# Nanobody substitutions at a strand edge of a DUF3291 domain-containing protein

The site on this DUF3291 domain-containing protein posed a mixed chemical problem. A strand edge offered backbone groups needing hydrogen-bond partners, an adjacent helix combined nonpolar and polar side chains, and the flanking loops carried both kinds of charge. A binder had to cover the greasy surface without stranding the polar groups beside it.

Target sequence: MILVLTSITLKSPLKFFSLSYKAMRIIQQMQDSSCIAFQKRGFWTTHYTMTLWRNIEDMKRFSGNGAHLAAIKSASLIATEVRTLTLEADELPKWREAGLLLKEKGKTLRYE

Starting nanobody: EVQLVESGGGVVQPGGSLRLSCAASGFTFSVYRMYWYRQAAGIERELIASISFFGSTKYVDSVKGRFTISRDNSENTMYLQMNSLRAEDTGLYYCARIKGYDAERDRFTFYWGQGTLVTVSS

A model of the two together, with the target as the first chain:
């Protein structure tokens, strides 16, 4: 199965309100999707998600549609950095392990 | 080690009610989508209900309106409330979590409990 790890670093703590609205819409989309497992954590400007999917096609179908696609298109407005990592796994890792994987192997997109 | 333990099965008359429980351990229950399956004699296991990590539910048509799936993440427990039971609801009821995906057969593999028997007879 496919594990997707993501972090987003906001431009300021005030951007949390915009992130929370987008996250609410994404959660609604995720409830109707094929997502097998989901966890999120965040503090201040840095927020993490981890998701588990059957395969890459199911993940791409979710990420390329609806509220998630809209959030990707507007990320530069609220964030300074997004990191992502996609890998094969059959379970969600612990947060410490996820953080290390993102730091060591994650793809980083920076804005400004 | 992932463990799922079903309970609450029994013998009831048509029109009766039962509440099944699934106690989960060995994984972070609250973050996974969970499933109820059933198996009648001589038939493959069939999905009957699912519940997302946020509590959104789905049912097959044959149980919709009669069965209610729920979860209590603080107790690591999933439930199936079964009302208006019919003879065709007789079978072994399993709770399940997806374990993996077999790409060659295009099917999920699951962690299963031992099952709890539900018998609906007059």
């Amino acid at each position: 199965m496919i594990l997707v790890l993501t972090s987003i670093t906001l431009k300021s703590p005030l951007k949390f309100f915009s992130l929370s609205y987008k996250a609410m819409r994404i959660i609604q989309q995720m409830q109707d999707s094929s997502c097998i497992a989901f966890q999120k954590r965040g503090f201040w400007t840095t927020h993490y998600t981890m998701t588990l999917w059957r395969n890459i096609e199911d993940m791409k179908r979710f990420s390329g549609n609806g509220a998630h696609l809209a959030a990707i298109k507007s990320a530069s407005l609220i964030a300074t950095e997004v990191r992502t990592l996609t890998l094969e796994a059959d379970e969600l890792p612990k947060w410490r392990e996820a953080g290390l994987l993102l730091k060591e192997k994650g793809k980083t997109l920076r804005y400004e | 080690e992932v463990q799922l333990v079903e309970s609450g099965g029994g013998v009831v008359q048509p029109g009766g009610s039962l509440r099944l429980s699934c106690a989960a351990s060995g994984f972070t229950f609250s973050v996974y989508r969970m499933y109820w399956y059933r198996q009648a004699a001589g038939i493959e296991r069939e999905l009957i209900a699912s519940i997302s990590f946020f509590g959104s539910t789905k049912y097959v048509d044959s149980v919709k309106g009669r069965f209610t799936i729920s979860r209590d993440n603080s107790e690591n427990t999933m439930y199936l409330q079964m009302n208006s039971l019919r003879a065709e609801d007789t079978g072994l009821y399993y709770c399940a979590r997806i374990k993996g995906y077999d790409a060659e057969r295009d099917r999920f593999t699951f962690y299963w409990g031992q099952g709890t028997l539900v018998t609906v007879s007059s």

All structures and binding effects described here were computed, and none is an experimental finding. Residues are numbered sequentially along each chain, without an antibody numbering scheme, and every substitution was in the nanobody.

## 1. V31S

In CDR1, V31 formed a backbone-to-backbone hydrogen bond with target F38 and rested against target Q39 and L92. Serine improved predicted binding, and V31S entered the working design. S31 kept the backbone bond and added a hydrogen bond to target Q39, while nanobody Y32 settled against target L92. A small hydroxyl probably suited the neighboring amide better than valine's methyl groups had.

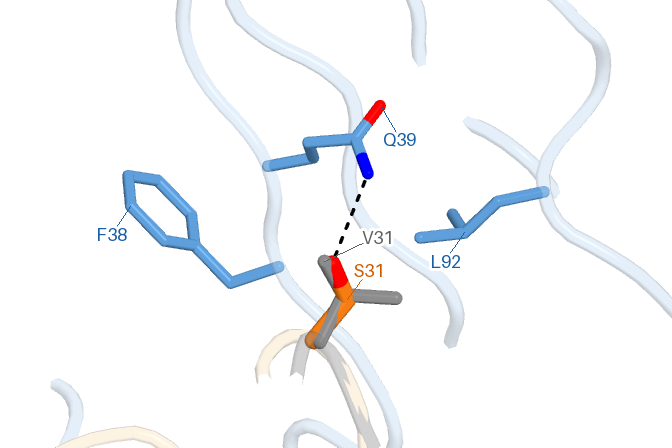
V31S is shown with the old side chain in gray, the new one in orange, and target F38, Q39 and L92 in blue. These views use one predicted model apiece and draw its polar contacts as dashes; the text follows the consensus of the predictions, so the two can differ.

## 2. F53R and R97F

F53 in CDR2 lay against target M30, C35, I36, A37 and F38, while R97 in CDR3 formed a salt bridge with target E91. The candidate scored far below the working design and was dropped. It could not be placed reliably on the target. Putting a charge on a nonpolar patch was a plausible cause, as was removing the salt bridge.

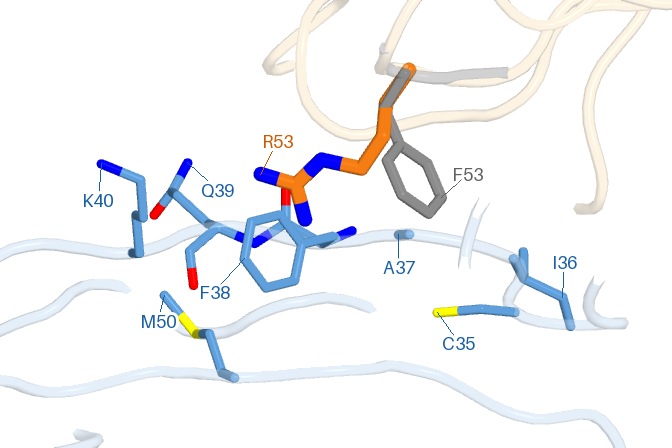
F53R is overlaid on the earlier design's pose, with target C35, I36, A37, F38, Q39, K40 and M50.

## 3. S56G

S56 in CDR2 sat against target Q31. With glycine, predicted binding was essentially unchanged, and serine stayed. G56 only grazed that glutamine, suggesting that the original contact contributed little.

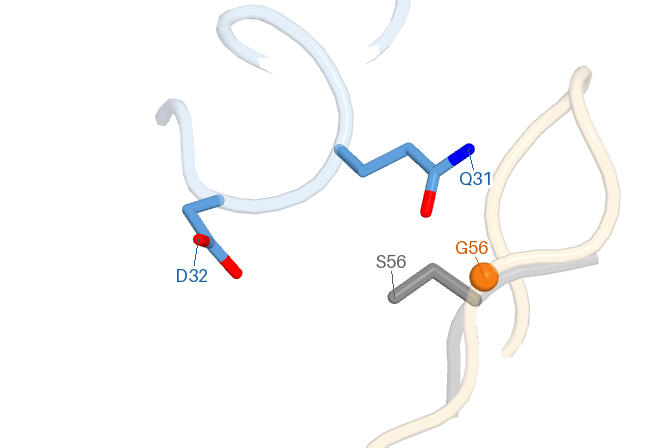
S56G is shown beside target Q31 and D32.

## 4. S31K and F53L

S31 hydrogen-bonded to target F38 and Q39, and F53 covered target M30 and the strand from C35 to F38. Predicted binding was sharply reduced, so neither substitution was kept. No dependable binding pose emerged. Lysine may have crowded the backbone pairing, or leucine may have fitted the patch poorly, but their effects could not be separated.

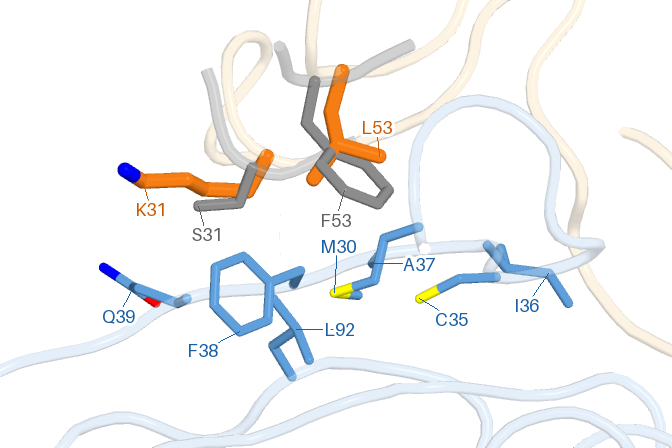
F53L and S31K are shown with target M30, C35, I36, A37, F38, Q39 and L92.

## 5. K99V

K99 in CDR3 made only glancing contact with target M1 and D90. The valine candidate scored below the working design and was set aside. V99 brushed the same residues, so the contacts did not explain the loss.

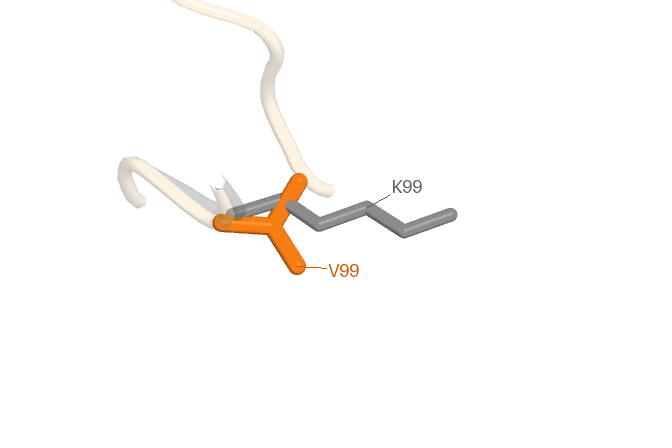
K99V is shown with no target residue near enough to draw.

## 6. R33F and S52A

R33 in CDR1 hydrogen-bonded to the backbone of target S33 and C35, and its own backbone paired with target I36. S52 in CDR2 scarcely reached target Q31. Together the substitutions were expected to hurt binding, and both were discarded.

F33 kept the backbone pairing and lay against target Q31, C35 and I36, but lost arginine's other hydrogen bonds. A52 met target Q31, while nanobody F53 lost its packing against target C35, I36 and A37. A phenyl ring cannot replace arginine as a donor to backbone carbonyls, which offered a likely explanation, although S52A may have contributed.

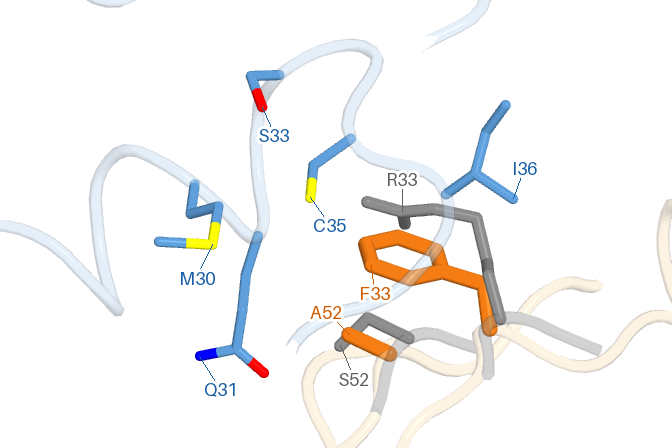
R33F and S52A are shown with target M30, Q31, S33, C35 and I36.

## 7. S52L and G55R

In CDR2, S52 only skimmed target Q31, and G55 had no persistent contact. This candidate scored above the working design, and both substitutions were carried forward.

L52 nestled against target M30 and C35, and R55 made a backbone hydrogen bond to target Q31. Nanobody F53 shifted from target C35 and I36 toward I27 and Q31 on the helix. Nanobody R33 gained packing against target I36, while Y32 lost a hydrogen bond to target E91. Leucine may have filled space beside the two sulfur-containing side chains, but neither substitution was tested alone.

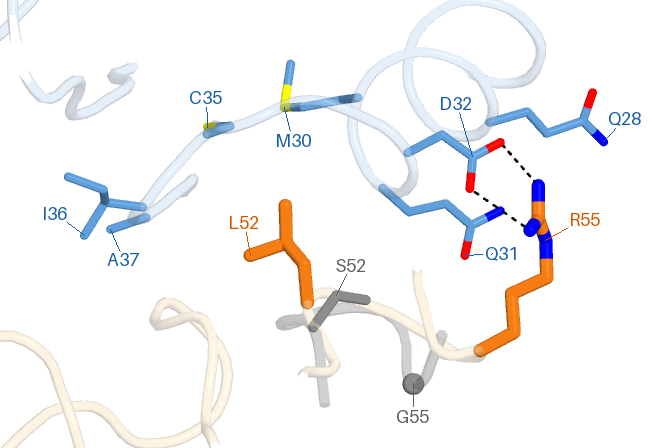
S52L and G55R are shown with target Q28, M30, Q31, D32, C35, I36 and A37.

## 8. F53G and Y101H

F53 now covered target I27, M30, Q31 and F38, and Y101 in CDR3 leaned on target R54. Predicted binding was about the same, and the pair was not adopted.

G53 retained only a faint contact with target Q31, and nanobody L52 lost target M30. However, nanobody S56 gained hydrogen bonds to the backbone of target Q31 and D32, and H101 reached both target M1 and R54. These gains may have offset the missing phenyl ring.

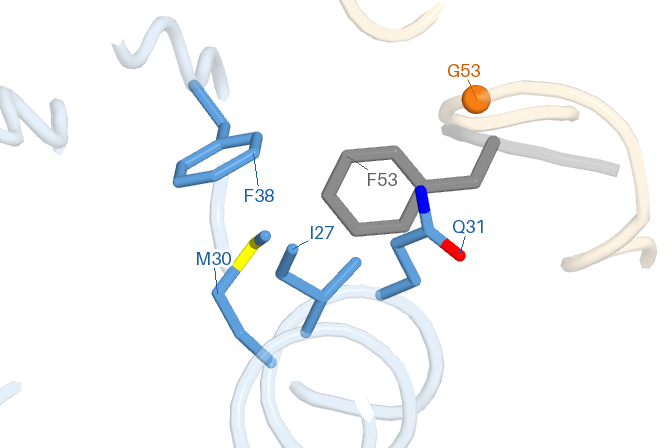
F53G is shown with target I27, M30, Q31 and F38.

## 9. F54H and T57D

In CDR2, F54 lightly brushed target I27 and Q31, and T57 rested on target D32. The candidate scored level with the working design, which was retained. H54 remained marginal, while D57 touched target Q31 and brought a negative charge near target D32. Solvent exposure may have softened that repulsion.

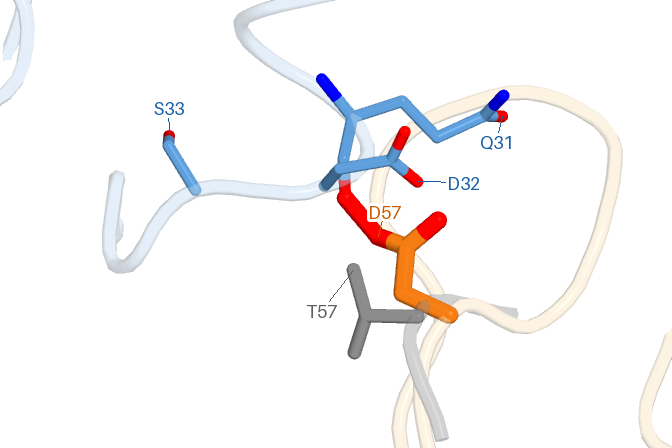
T57D is shown with target Q31, D32 and S33.

## 10. F54Y

F54, at the fringe of target I27 and Q31, was next replaced alone by tyrosine. The change was expected neither to help nor to hurt, and it was not kept. Y54 grazed target Q31, and nanobody R97 formed a salt bridge with target E91. The added hydroxyl apparently found no useful partner.

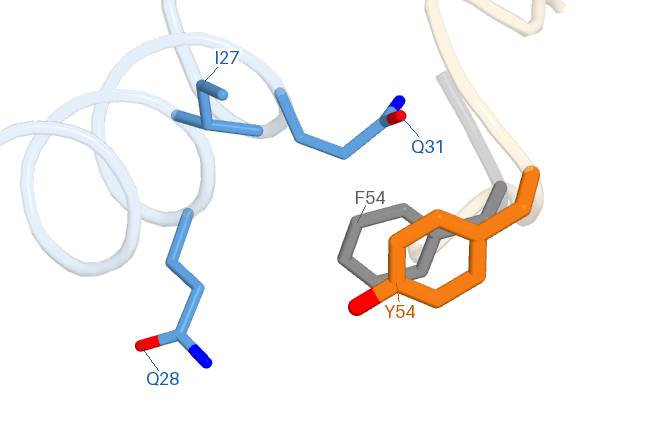
F54Y is shown with target I27, Q28 and Q31.

## 11. K99R

K99 still lay just within reach of target M1 and D90. Arginine left predicted binding unchanged, so lysine remained. R99 was equally peripheral, and the salt bridge from nanobody R97 to target E91 again appeared without evident benefit.

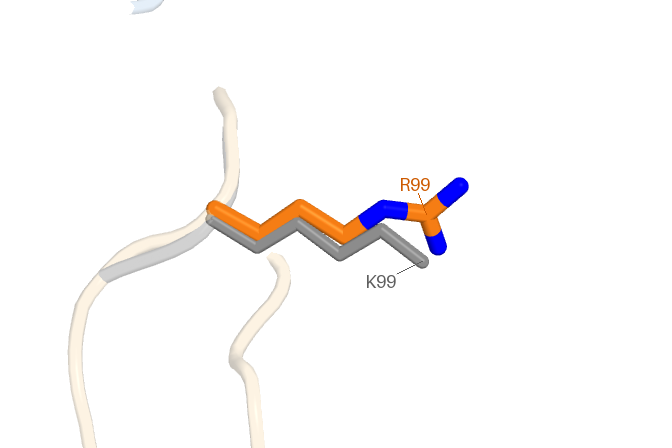
K99R is shown without target residues, none being close enough to draw.

## 12. K99S and F108L

In CDR3, K99 skirted target M1 and D90, while F108 pressed against target I36 and R54. The pair scored about even with the working design and was left out.

S99 stayed peripheral, and L108 kept target R54 but lost I36. Nanobody Y32 and R97 both gained polar contacts with target E91. Since serine was tolerated here, the earlier valine penalty may have reflected the effect of its branching on the loop more than the loss of charge.

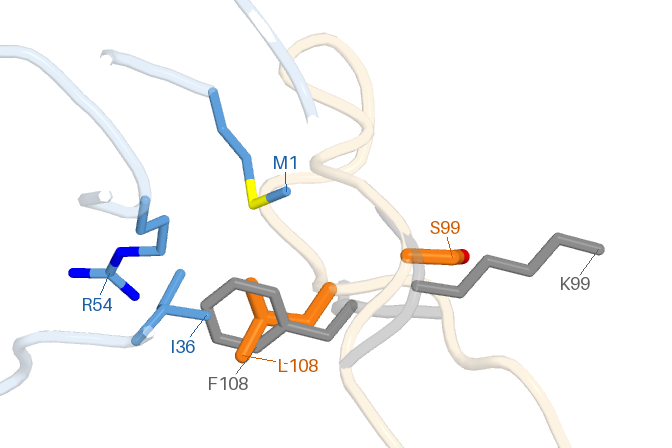
F108L and K99S are shown with target M1, I36 and R54.

## 13. R97H

In the working design, R97 made only slight contact with target D90 and E91. Predicted binding was unchanged with histidine, and arginine stayed. H97 had no lasting target contact, while nanobody D106 gained a salt bridge with target R54. Position 97 seemed to contribute little at this stage.

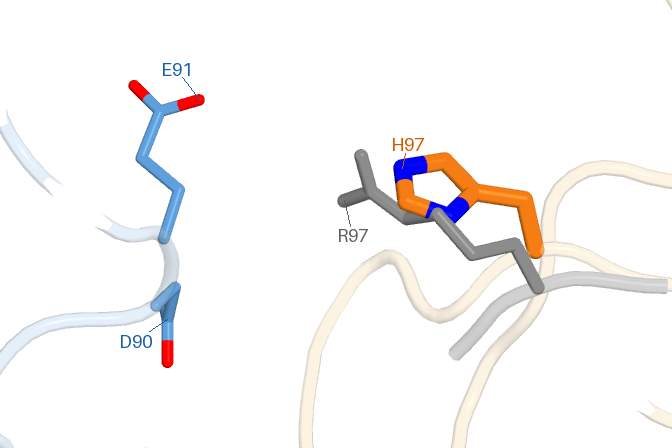
R97H is shown with target D90 and E91.

## 14. S31V and R55G

This candidate restored two starting residues, replacing S31, which paired with the backbone of target F38, and R55, which made a backbone hydrogen bond to target Q31. Predicted binding was reduced, so S31 and R55 were retained.

V31 kept the pairing and packed against target Q39 and L92, but G55 had no stable contact. Nanobody Y32, R33 and L52 lost interactions with target L92, Q31 and M30, respectively, although nanobody F53 and F54 gained some packing. The result suggested that L52 alone could not sustain the earlier gains.

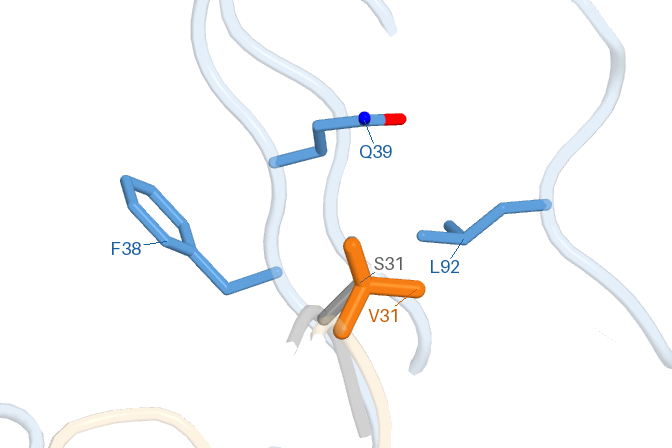
S31V is shown with target F38, Q39 and L92.

## 15. F53A and Y101W

F53 spanned target I27, M30, Q31 and F38, and Y101 lay against target R54. The candidate scored below the working design and was dropped. A53 held only target Q31, and W101 still contacted just target R54. Unlike candidate 8, this pair gained no contacts to make up for the phenyl ring, which may explain the difference, though tryptophan's bulk could also have mattered.

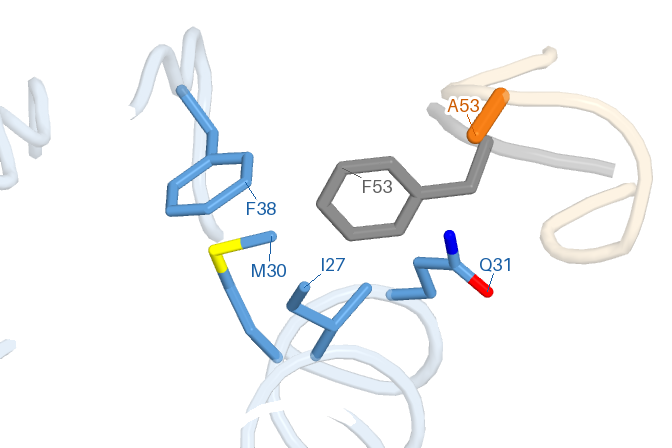
F53A is shown with target I27, M30, Q31 and F38.

## 16. I98V and Y101L

In CDR3, I98 sat against target M1 and I36, and Y101 against target R54. Predicted binding was improved, and both substitutions joined the working design.

V98 and L101 kept the same partners. Nanobody D106 gained a backbone hydrogen bond and a salt bridge with target R54, and nanobody F54 packed against target I27. The smaller side chains may have let the loop seat more closely, although their separate contributions were unknown.

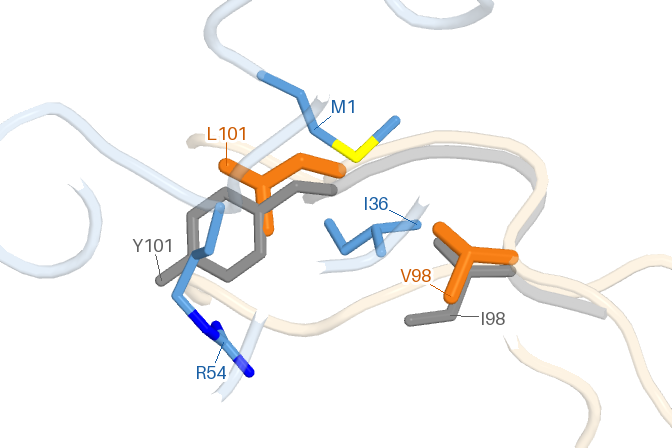
I98V and Y101L are shown with target M1, I36 and R54.

## The final design and what the predictions favored

Candidate 16 was the best overall, carrying V31S, S52L, G55R, I98V and Y101L. Its predicted binding was far better than that of the starting nanobody, and its interface was modelled with confidence.

Final sequence: EVQLVESGGGVVQPGGSLRLSCAASGFTFSSYRMYWYRQAAGIERELIASILFFRSTKYVDSVKGRFTISRDNSENTMYLQMNSLRAEDTGLYYCARVKGLDAERDRFTFYWGQGTLVTVSS

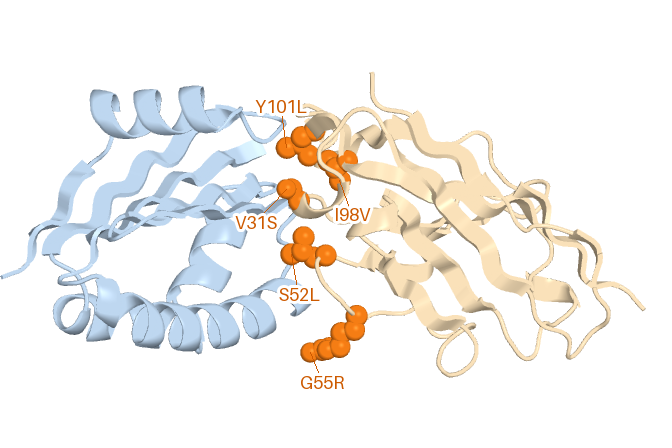
The final complex is shown with the target in pale blue, the nanobody in pale orange, and side chains that differ from the start as orange spheres.

The predictions favored a CDR1 that satisfied the strand edge, with nanobody positions 31 and 33 pairing with the backbone of target F38 and I36. A small polar residue suited position 31, Y32 covered target A37 and L92, and arginine at 33 supplied hydrogen bonds to the backbone of target Q31, S33 and C35.

In CDR2, they favored nonpolar L52 and F53 over the patch around target M30, with R55 and T57 providing polar partners for target Q31 and D32. In CDR3, they favored modest aliphatic side chains at 98 and 101, which joined F108 in covering target M1, I36 and R54, while acidic D106 paired with that arginine.

The changes tried at nanobody positions 54, 56, 97 and 99 brought no gain, and the predictions argued against valine at 99. On the evidence of paired substitutions only, they also discouraged lysine at 31, phenylalanine at 33, and giving up the ring at 53 without compensating contacts.